Antibody substitutions against a Pseudomonas DUF1652 protein

The surface this antibody Fv covers combines a strand edge, the helical faces beside it, and a loop bearing arginines. It belongs to a DUF1652 domain-containing protein from an unclassified Pseudomonas. Every structure and binding effect here comes from prediction rather than experiment.

Target: MFLSALELRNIVESSFLPKRCQCTLSPDLSMTVKVYSDRETDHLDLMVTGINAKHLNGCREINDLIAGLRSEMQHREANRPLHPDRKAL

Starting binder: VH: EVQLVESGGGLVQPGGSLRLSCAASGFTFSDYATHWVRQAPGKGLEWVASIYLDDGDTYYADSVKGRFTISADTSKNTAYLQMNSLRAEDTAVYYCARDLGIGPYAFAYWGQGTLVTVSS VL: DIQMTQSPSSLSASVGDRVTITCRASQSIRSRLAWYQQKPGKAPKLLIYSASIYMSGVPSRFSGSRSGTDFTLTISSLQPEDFATYYCQQYYSNPYTFGQGTKVEIK

A model of the two together, with the target as the first chain:
């Protein structure tokens, strides 16, 4: 692994500032990323489990992951399929 | 350990009904969506229905809309697919699946599947 | 509805070969694309989501990429355990749709 588990976690967590981000790594390098809402205490804007950290072998791979996670988070309210019968929120 | 176990499949005549169950364990059931995906023998995958447990929203494929109902009982950690007015083309293995969390709704965990056969 | 067109429908390959499977969306789905592997008699297994984010336990020989509405799954050096059917799937909008599948067989 190019970076230590601590270094990788710090990079991922700092990439979402000022939002609070909790990144955890299991011994088999399965990563979970939680990004908390800055609008509502303890509500999540993003939660992704099962990320393969073994593939994060350089700055490019880490940047691609963070960009992908930001894209998923930015579409949170539009993350569901559009449904013509959906009730008003 | 995340587990999903489907049950309720079987042989049914056209026009009949079946109710499939998806029993979930190893995770907080209400934090994730539950999805049904089917696969006809020798064919590809077809998404059928989804239920999002945070707001109760449901979504259906056009091929099943009006005939199938997805629901969940969070006290039992179980999702259901009520299938009415069954047709021969509904013959498939039915899988339930859980997504990755909040944001990416790809299907990360799958049950073993339950076979539904609609035949005269 | 967004149609996902997979190519090829099947292929024969030898162990060690580089294999490329493509999937084209009929309209923009951003990067909301997943790749699944399915072996006979088993449920599908998620390999890749968001076009290029890898699931835990997926070997490094698997890679995903996007160019506009064209998505590619590449296996850099095919192994015996990689003989399976592969599906792409969009999760951008309802209805979620799968490609028709690509069966990878031993030559």
């Amino acid at each position: 692994m190019f970076l230590s588990a601590l270094e990788l976690r710090n990079i991922v967590e700092s990439s979402f500032l000022p939002k609070r981000c909790q990144c955890t790594l299991s011994p088999d390098l399965s990563m979970t990323v939680k990004v908390y809402s800055d609008r509502e205490t303890d509500h999540l804007d993003l939660m992704v489990t099962g990320i393969n950290a073994k593939h994060l072998n350089g700055c490019r791979e880490i940047n691609d992951l963070i960009a992908g996670l930001r894209s998923e988070m930015q579409h949170r309210e539009a993350n569901r399929p559009l449904h013509p019968d959906r009730k008003a929120l | 350990e995340v587990q999903l176990v489907e049950s309720g499949g079987g042989l049914v005549q056209p026009g009949g009904s079946l109710r499939l169950s998806c029993a979930a364990s190893g995770f907080t059931f209400s934090d994730y969506a539950t999805h049904w995906v089917r696969q006809a023998p020798g064919k590809g995958l077809e998404w059928v229905a989804s239920i999002y447990l945070d707001d109760g929203d449901t979504y259906y494929a056009d091929s099943v809309k009006g005939r199938f109902t997805i629901s969940a009982d969070t006290s039992k950690n179980t999702a259901y697919l009520q299938m009415n007015s069954l047709r021969a083309e509904d013959t498939a293995v039915y899988y339930c699946a859980r997504d990755l969390g909040i944001g990416p709704y790809a299907f990360a965990y799958w049950g073993q599947g339950t076979l539904v056969t609609v035949s005269s | 509805d967004i149609q996902m067109t997979q190519s090829p429908s099947s292929l024969s390959a030898s162990v060690g070969d580089r294999v490329t499977i493509t999937c084209r969306a009929s309209q923009s789905i951003r990067s909301r694309l997943a790749w699944y592997q399915q072996k006979p008699g088993k449920a599908p297994k998620l390999l890749i989501y968001s076009a290029s984010i890898y699931m835990s336990g997926v070997p490094s020989r698997f890679s995903g990429s996007r160019s506009g509405t064209d998505f590619t799954l590449t296996i850099s050096s095919l192994q015996p355990e990689d003989f399976a059917t592969y599906y792409c799937q969009q999760y951008y909008s309802n209805p979620y749709t799968f490609g028709q599948g690509t069966k990878v067989e031993i030559k």

Binder residues are marked HC (heavy chain) or LC (light chain), and unmarked residues are the target's. Numbering is sequential along each chain. Each mutant is made from, and compared with, the reference, meaning the best design so far.

1. Q: Is LC R32F + LC S56F positive, negative or null for affinity? A: Positive, by prediction, and it becomes the reference. LC Phe32 trades a salt bridge with Glu72 for packing against Ser71, Glu72 and His75. LC Phe56 keeps serine's contacts with Ser30 and Gly50 and adds Asp28 and Leu29. Both rings cover more surface, but we cannot divide the credit.

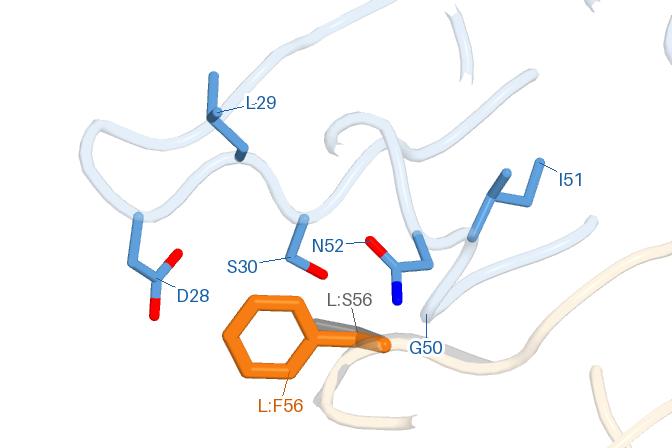
LC S56F beside Asp28, Leu29, Ser30 and Gly50, with the old side chain gray, the new one orange and target residues blue. Throughout, dashed lines are the polar contacts of just the one model drawn; the text counts only contacts that most of the models share.

2. Q: Should we prioritize HC G101A + LC Y54Q? A: No, predicted binding falls sharply. In the reference, HC Gly101 grazes Met47, while LC Tyr54 rests against His55 and pairs its backbone with Asn52. The mutant cannot be placed reliably on the target, so either substitution could be responsible.

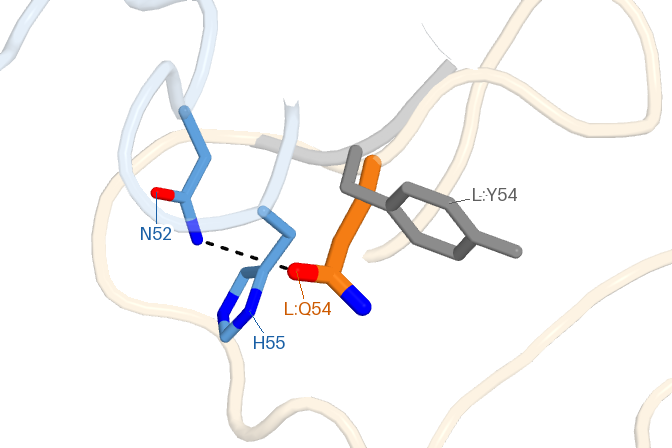
LC Y54Q with Asn52 and His55.

3. Q: Any binding penalty from LC M55R? A: None predicted, and no bonus either, so the reference stays. Arginine keeps the backbone hydrogen bond to Asn52 and adds bonds to the backbones of Thr49 and Gly50. Elsewhere, HC Asp55 meets His83, and HC Asp57 loses its salt bridge with Arg86. Extra hydrogen bonds need not mean a net gain.

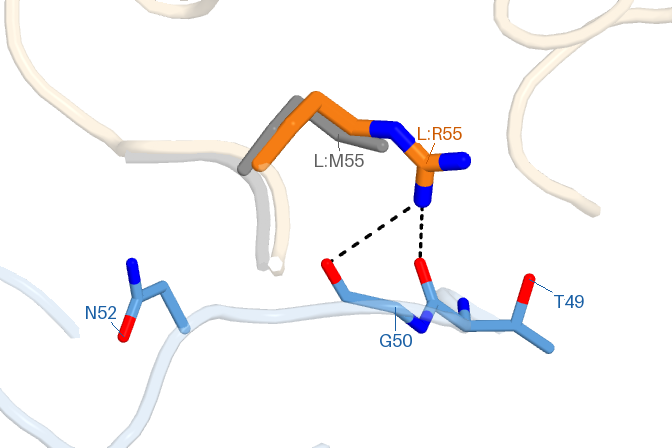
LC M55R with Thr49, Gly50 and Asn52.

4. Q: How does LC F56L rate for affinity? A: Negative, in the model, so we keep phenylalanine. Leucine preserves the backbone bond with Gly50 but lies against Ser30 alone, whereas the ring also covered Asp28, Leu29 and Gly50. This patch seems to reward a broad, flat side chain over hydrophobicity alone.

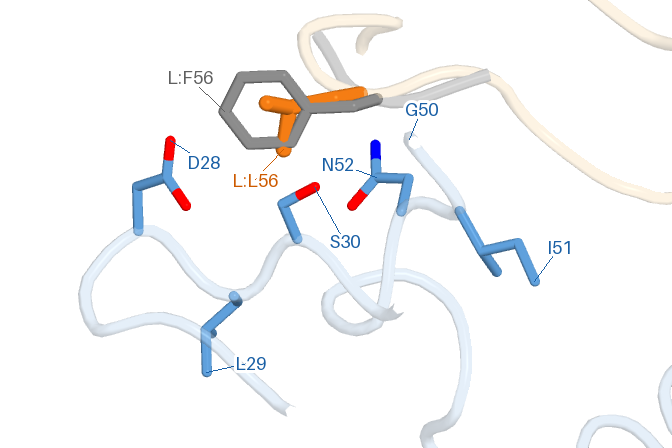
LC F56L beside Asp28, Leu29, Ser30 and Gly50.

5. Q: Does LC Y92E deserve priority? A: Yes, computed binding rises, and this is our new reference. Both residues hydrogen-bond to His75 through their backbone, and the mutant loses the salt bridge from HC Asp57 to Arg86. The contacts do not explain the gain.

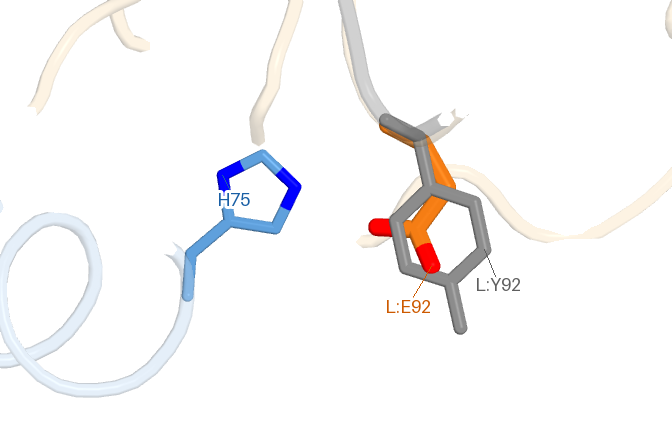
LC Y92E with His75.

6. Q: Any penalty from HC Y32D + HC P104D + LC F32L + LC Y91F? A: Yes, a large predicted one, with no dependable model of the complex. In the reference, HC Tyr32 touches Met47, and the other three residues all meet Glu72. Placing aspartate near that glutamate could cause repulsion, and LC Phe91 lacks the hydroxyl to bond with it. Neither explanation is tested alone.

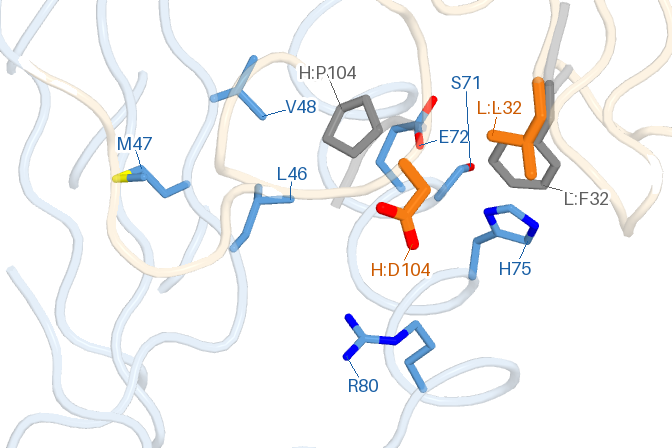
HC P104D + LC F32L, laid onto the earlier design's pose, with Val48, Ser71, Glu72 and His75.

7. Q: Is HC L100F positive, negative or null? A: Strongly positive, the prediction says, and we carry it forward. Leucine's backbone hydrogen bonds with Thr49 give way to a ring resting on Val48. HC Gly101 gains a backbone bond to Arg76, HC Ile102 reaches Asp45, and LC Ile53 reaches Ile51. Better nonpolar packing plausibly outweighs the losses, which include the contact of HC Tyr32 with Met47 and the salt bridge of HC Asp54 with Arg76.

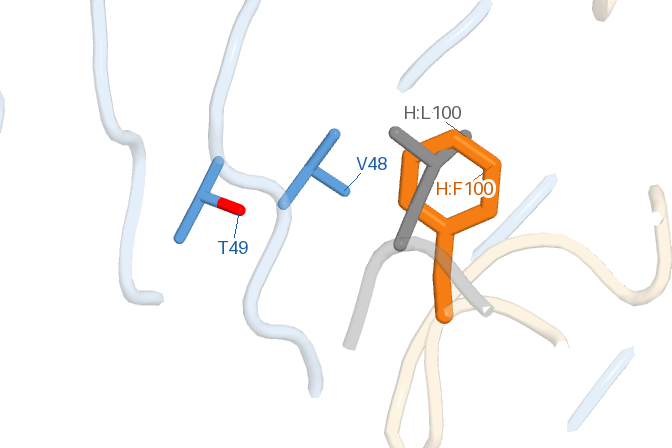
HC L100F with Val48 and Thr49.

8. Q: Should we prioritize LC M55R on this reference? A: No particular reason, as predicted binding is about unchanged. Like methionine, arginine here bonds to Asn52 through its backbone, which needs no particular side chain. LC Pro59 loses a backbone bond to His55. The reference stands.

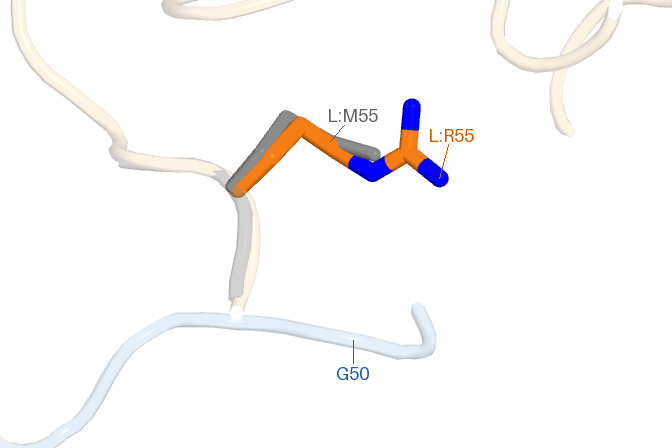
LC M55R near Gly50.

9. Q: Any penalty from HC D54E? A: Neither penalty nor bonus is expected, and the reference holds. The longer acid moves its salt bridge from Arg80 to Arg86, apparently an even exchange.

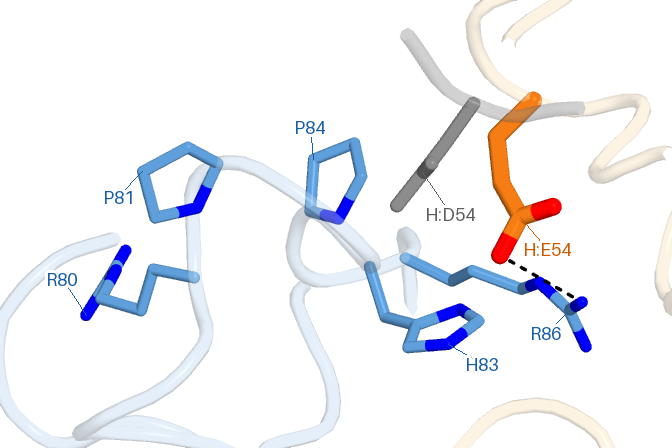
HC D54E with Arg80, His83 and Arg86.

10. Q: How would you rate HC Y32D + HC P104Y? A: Strongly negative for predicted affinity. HC position 32 has no lasting target contact before or after. HC Pro104 touched both Val48 and Glu72, but tyrosine keeps only Glu72. The binder shifts, losing its backbone bond from HC Gly101 to Arg76. Compact proline may fit better, though the aspartate could also disturb the binder.

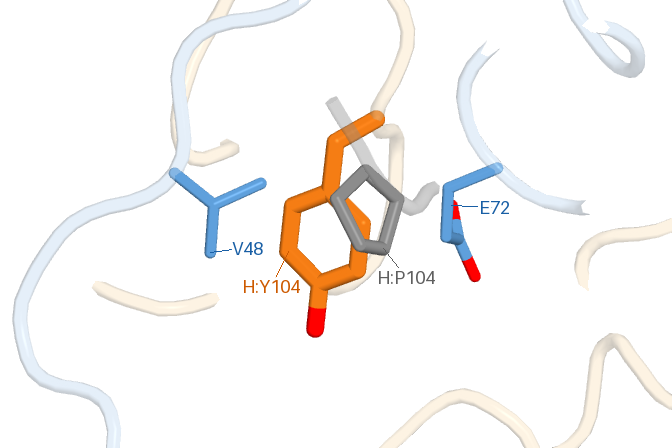
HC P104Y with Val48 and Glu72.

11. Q: Is HC D57S one to prioritize? A: Not especially, since modelled binding stays about level, and we leave it out. A salt bridge with Arg80 becomes a hydrogen bond to the same residue, suggesting that this position can do without the charge.

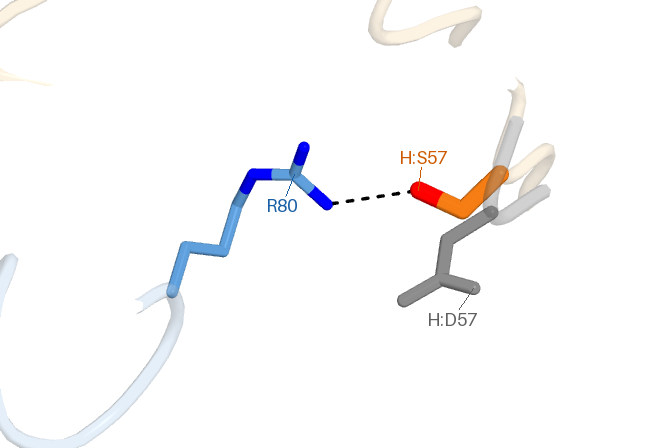
HC D57S with Arg80.

12. Q: Does HC Y52W + LC M55Y carry a penalty? A: Yes, a heavy one is predicted. HC Tyr52 lay against Arg80, but tryptophan finds no steady partner. LC Tyr55 touches Gly50 and loses the backbone bond to Asn52. Nearby, LC Ile53 leaves Ile51 and Leu69, and LC Phe56 leaves Leu29. Added bulk at either site may unsettle the fit.

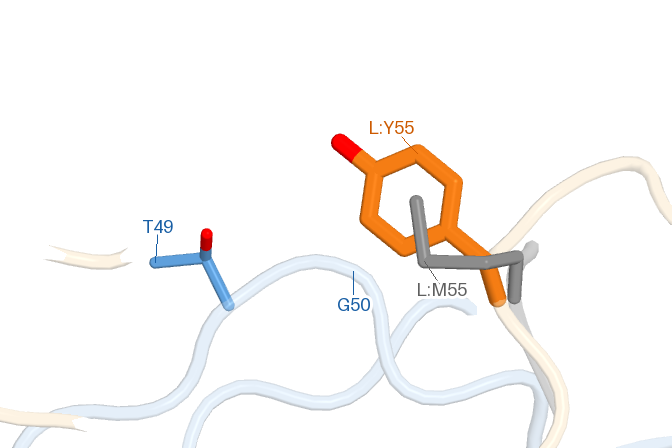
LC M55Y with Thr49 and Gly50.

13. Q: Is HC D31Q + LC S31Y + LC F56S + LC Y91H positive, negative or null? A: Strongly negative, as computed. Neither position 31 engages the target much, before or after. LC Ser56 hydrogen-bonds to Ser30 but gives up Asp28 and Leu29. LC His91 only brushes Glu72 and His75, where tyrosine made a hydrogen bond to Glu72. These two losses are the likeliest causes.

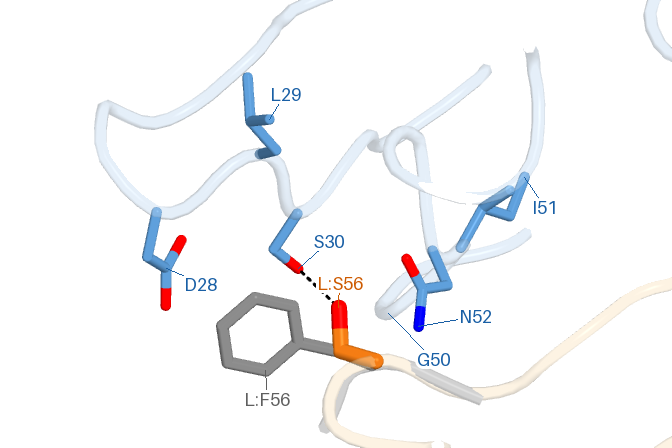
LC F56S beside Asp28, Leu29, Ser30 and Gly50.

14. Q: Should we prioritize HC D54E + HC G101Y + LC A51T + LC M55R? A: Yes, predicted binding rises, and the mutant becomes the reference. HC Glu54 forms salt bridges with Arg76 and Arg86, replacing one with Arg80. HC Tyr101 exchanges glycine's backbone bond to Arg76 for packing against Met47 and Arg86. LC position 51 stays out of contact, and LC Arg55 retains the Asn52 bond. Since HC D54E and LC M55R were each neutral alone, the new ring is a plausible contributor, perhaps together with the glutamate.

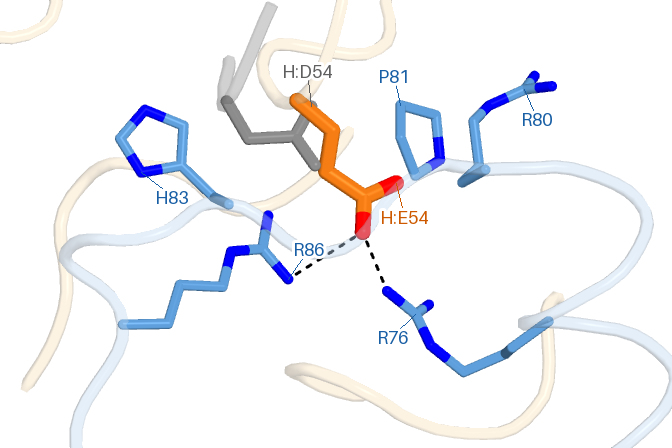
HC D54E with Arg76, Arg80 and Arg86.

15. Q: Any penalty from HC Y52F + HC F100L + HC I102T + LC Y91F? A: Yes, a large one in the model. HC Phe52 still touches Arg80, but HC Leu100 loses Val48 and merely skims Thr49. HC Thr102 has only a backbone bond to Arg76, whereas isoleucine nestled against Leu44, Leu46, Arg76 and Arg86 and paired backbones with Met47. LC Phe91 loses Glu72 and gains a backbone bond to His75. Undoing HC L100F probably hurts, and the other losses may add to it.

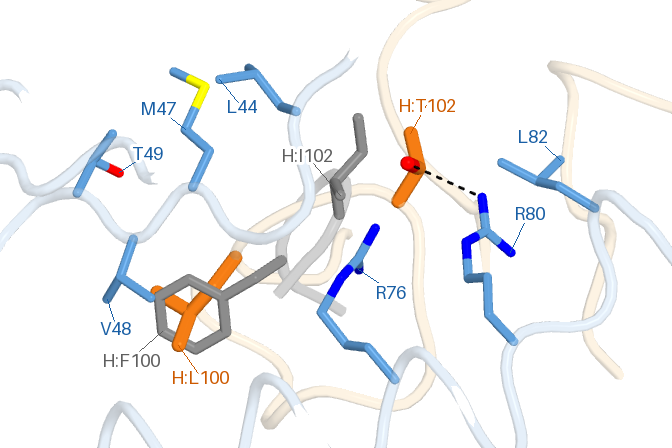
HC I102T + HC F100L with Leu44, Met47, Val48, Thr49 and Arg76.

The best design overall is mutant 14, predicted to bind far better than the start. It carries HC D54E + HC L100F + HC G101Y and LC R32F + LC A51T + LC M55R + LC S56F + LC Y92E.

Final binder: VH: EVQLVESGGGLVQPGGSLRLSCAASGFTFSDYATHWVRQAPGKGLEWVASIYLEDGDTYYADSVKGRFTISADTSKNTAYLQMNSLRAEDTAVYYCARDFYIGPYAFAYWGQGTLVTVSS VL: DIQMTQSPSSLSASVGDRVTITCRASQSIRSFLAWYQQKPGKAPKLLIYSTSIYRFGVPSRFSGSRSGTDFTLTISSLQPEDFATYYCQQYESNPYTFGQGTKVEIK

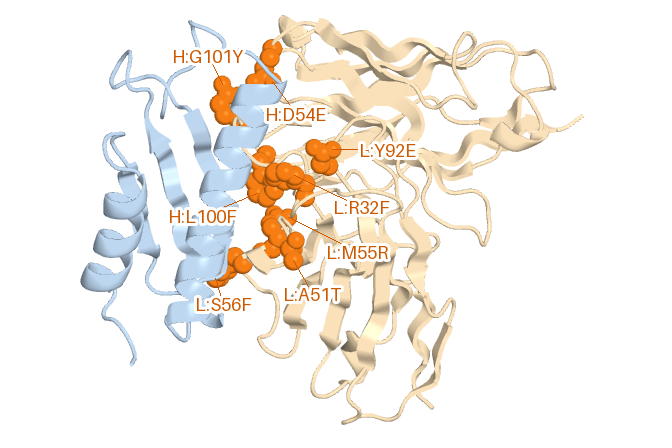
The final complex, with the target pale blue, the binder pale orange and side chains that differ from the start as orange spheres.

So what does this target want? The predictions favor aromatic rings at HC 100, against Val48, and LC 56, over Asp28 to Ser30. Leucine does less well at both. They also favor glutamate at LC 92, for unclear reasons. Rings at LC 32 and HC 101 appear in improved mutants, though neither is tested alone.

The favored models retain hydrophobic HC Ile102 and LC Ile53, compact HC Pro104, LC Tyr91 with its bond to Glu72, and backbone pairing with Met47, Gly50 and Asn52. Acids at HC 54 and 55 complement the target's arginines, while HC 57 tolerates serine.

The predictions argue against shrinking the two key rings. More tentatively, because these substitutions fail only in combination, they discourage replacing HC Tyr32, HC Ile102, HC Pro104, LC Tyr54 or LC Tyr91, and placing larger rings at HC 52 or LC 55.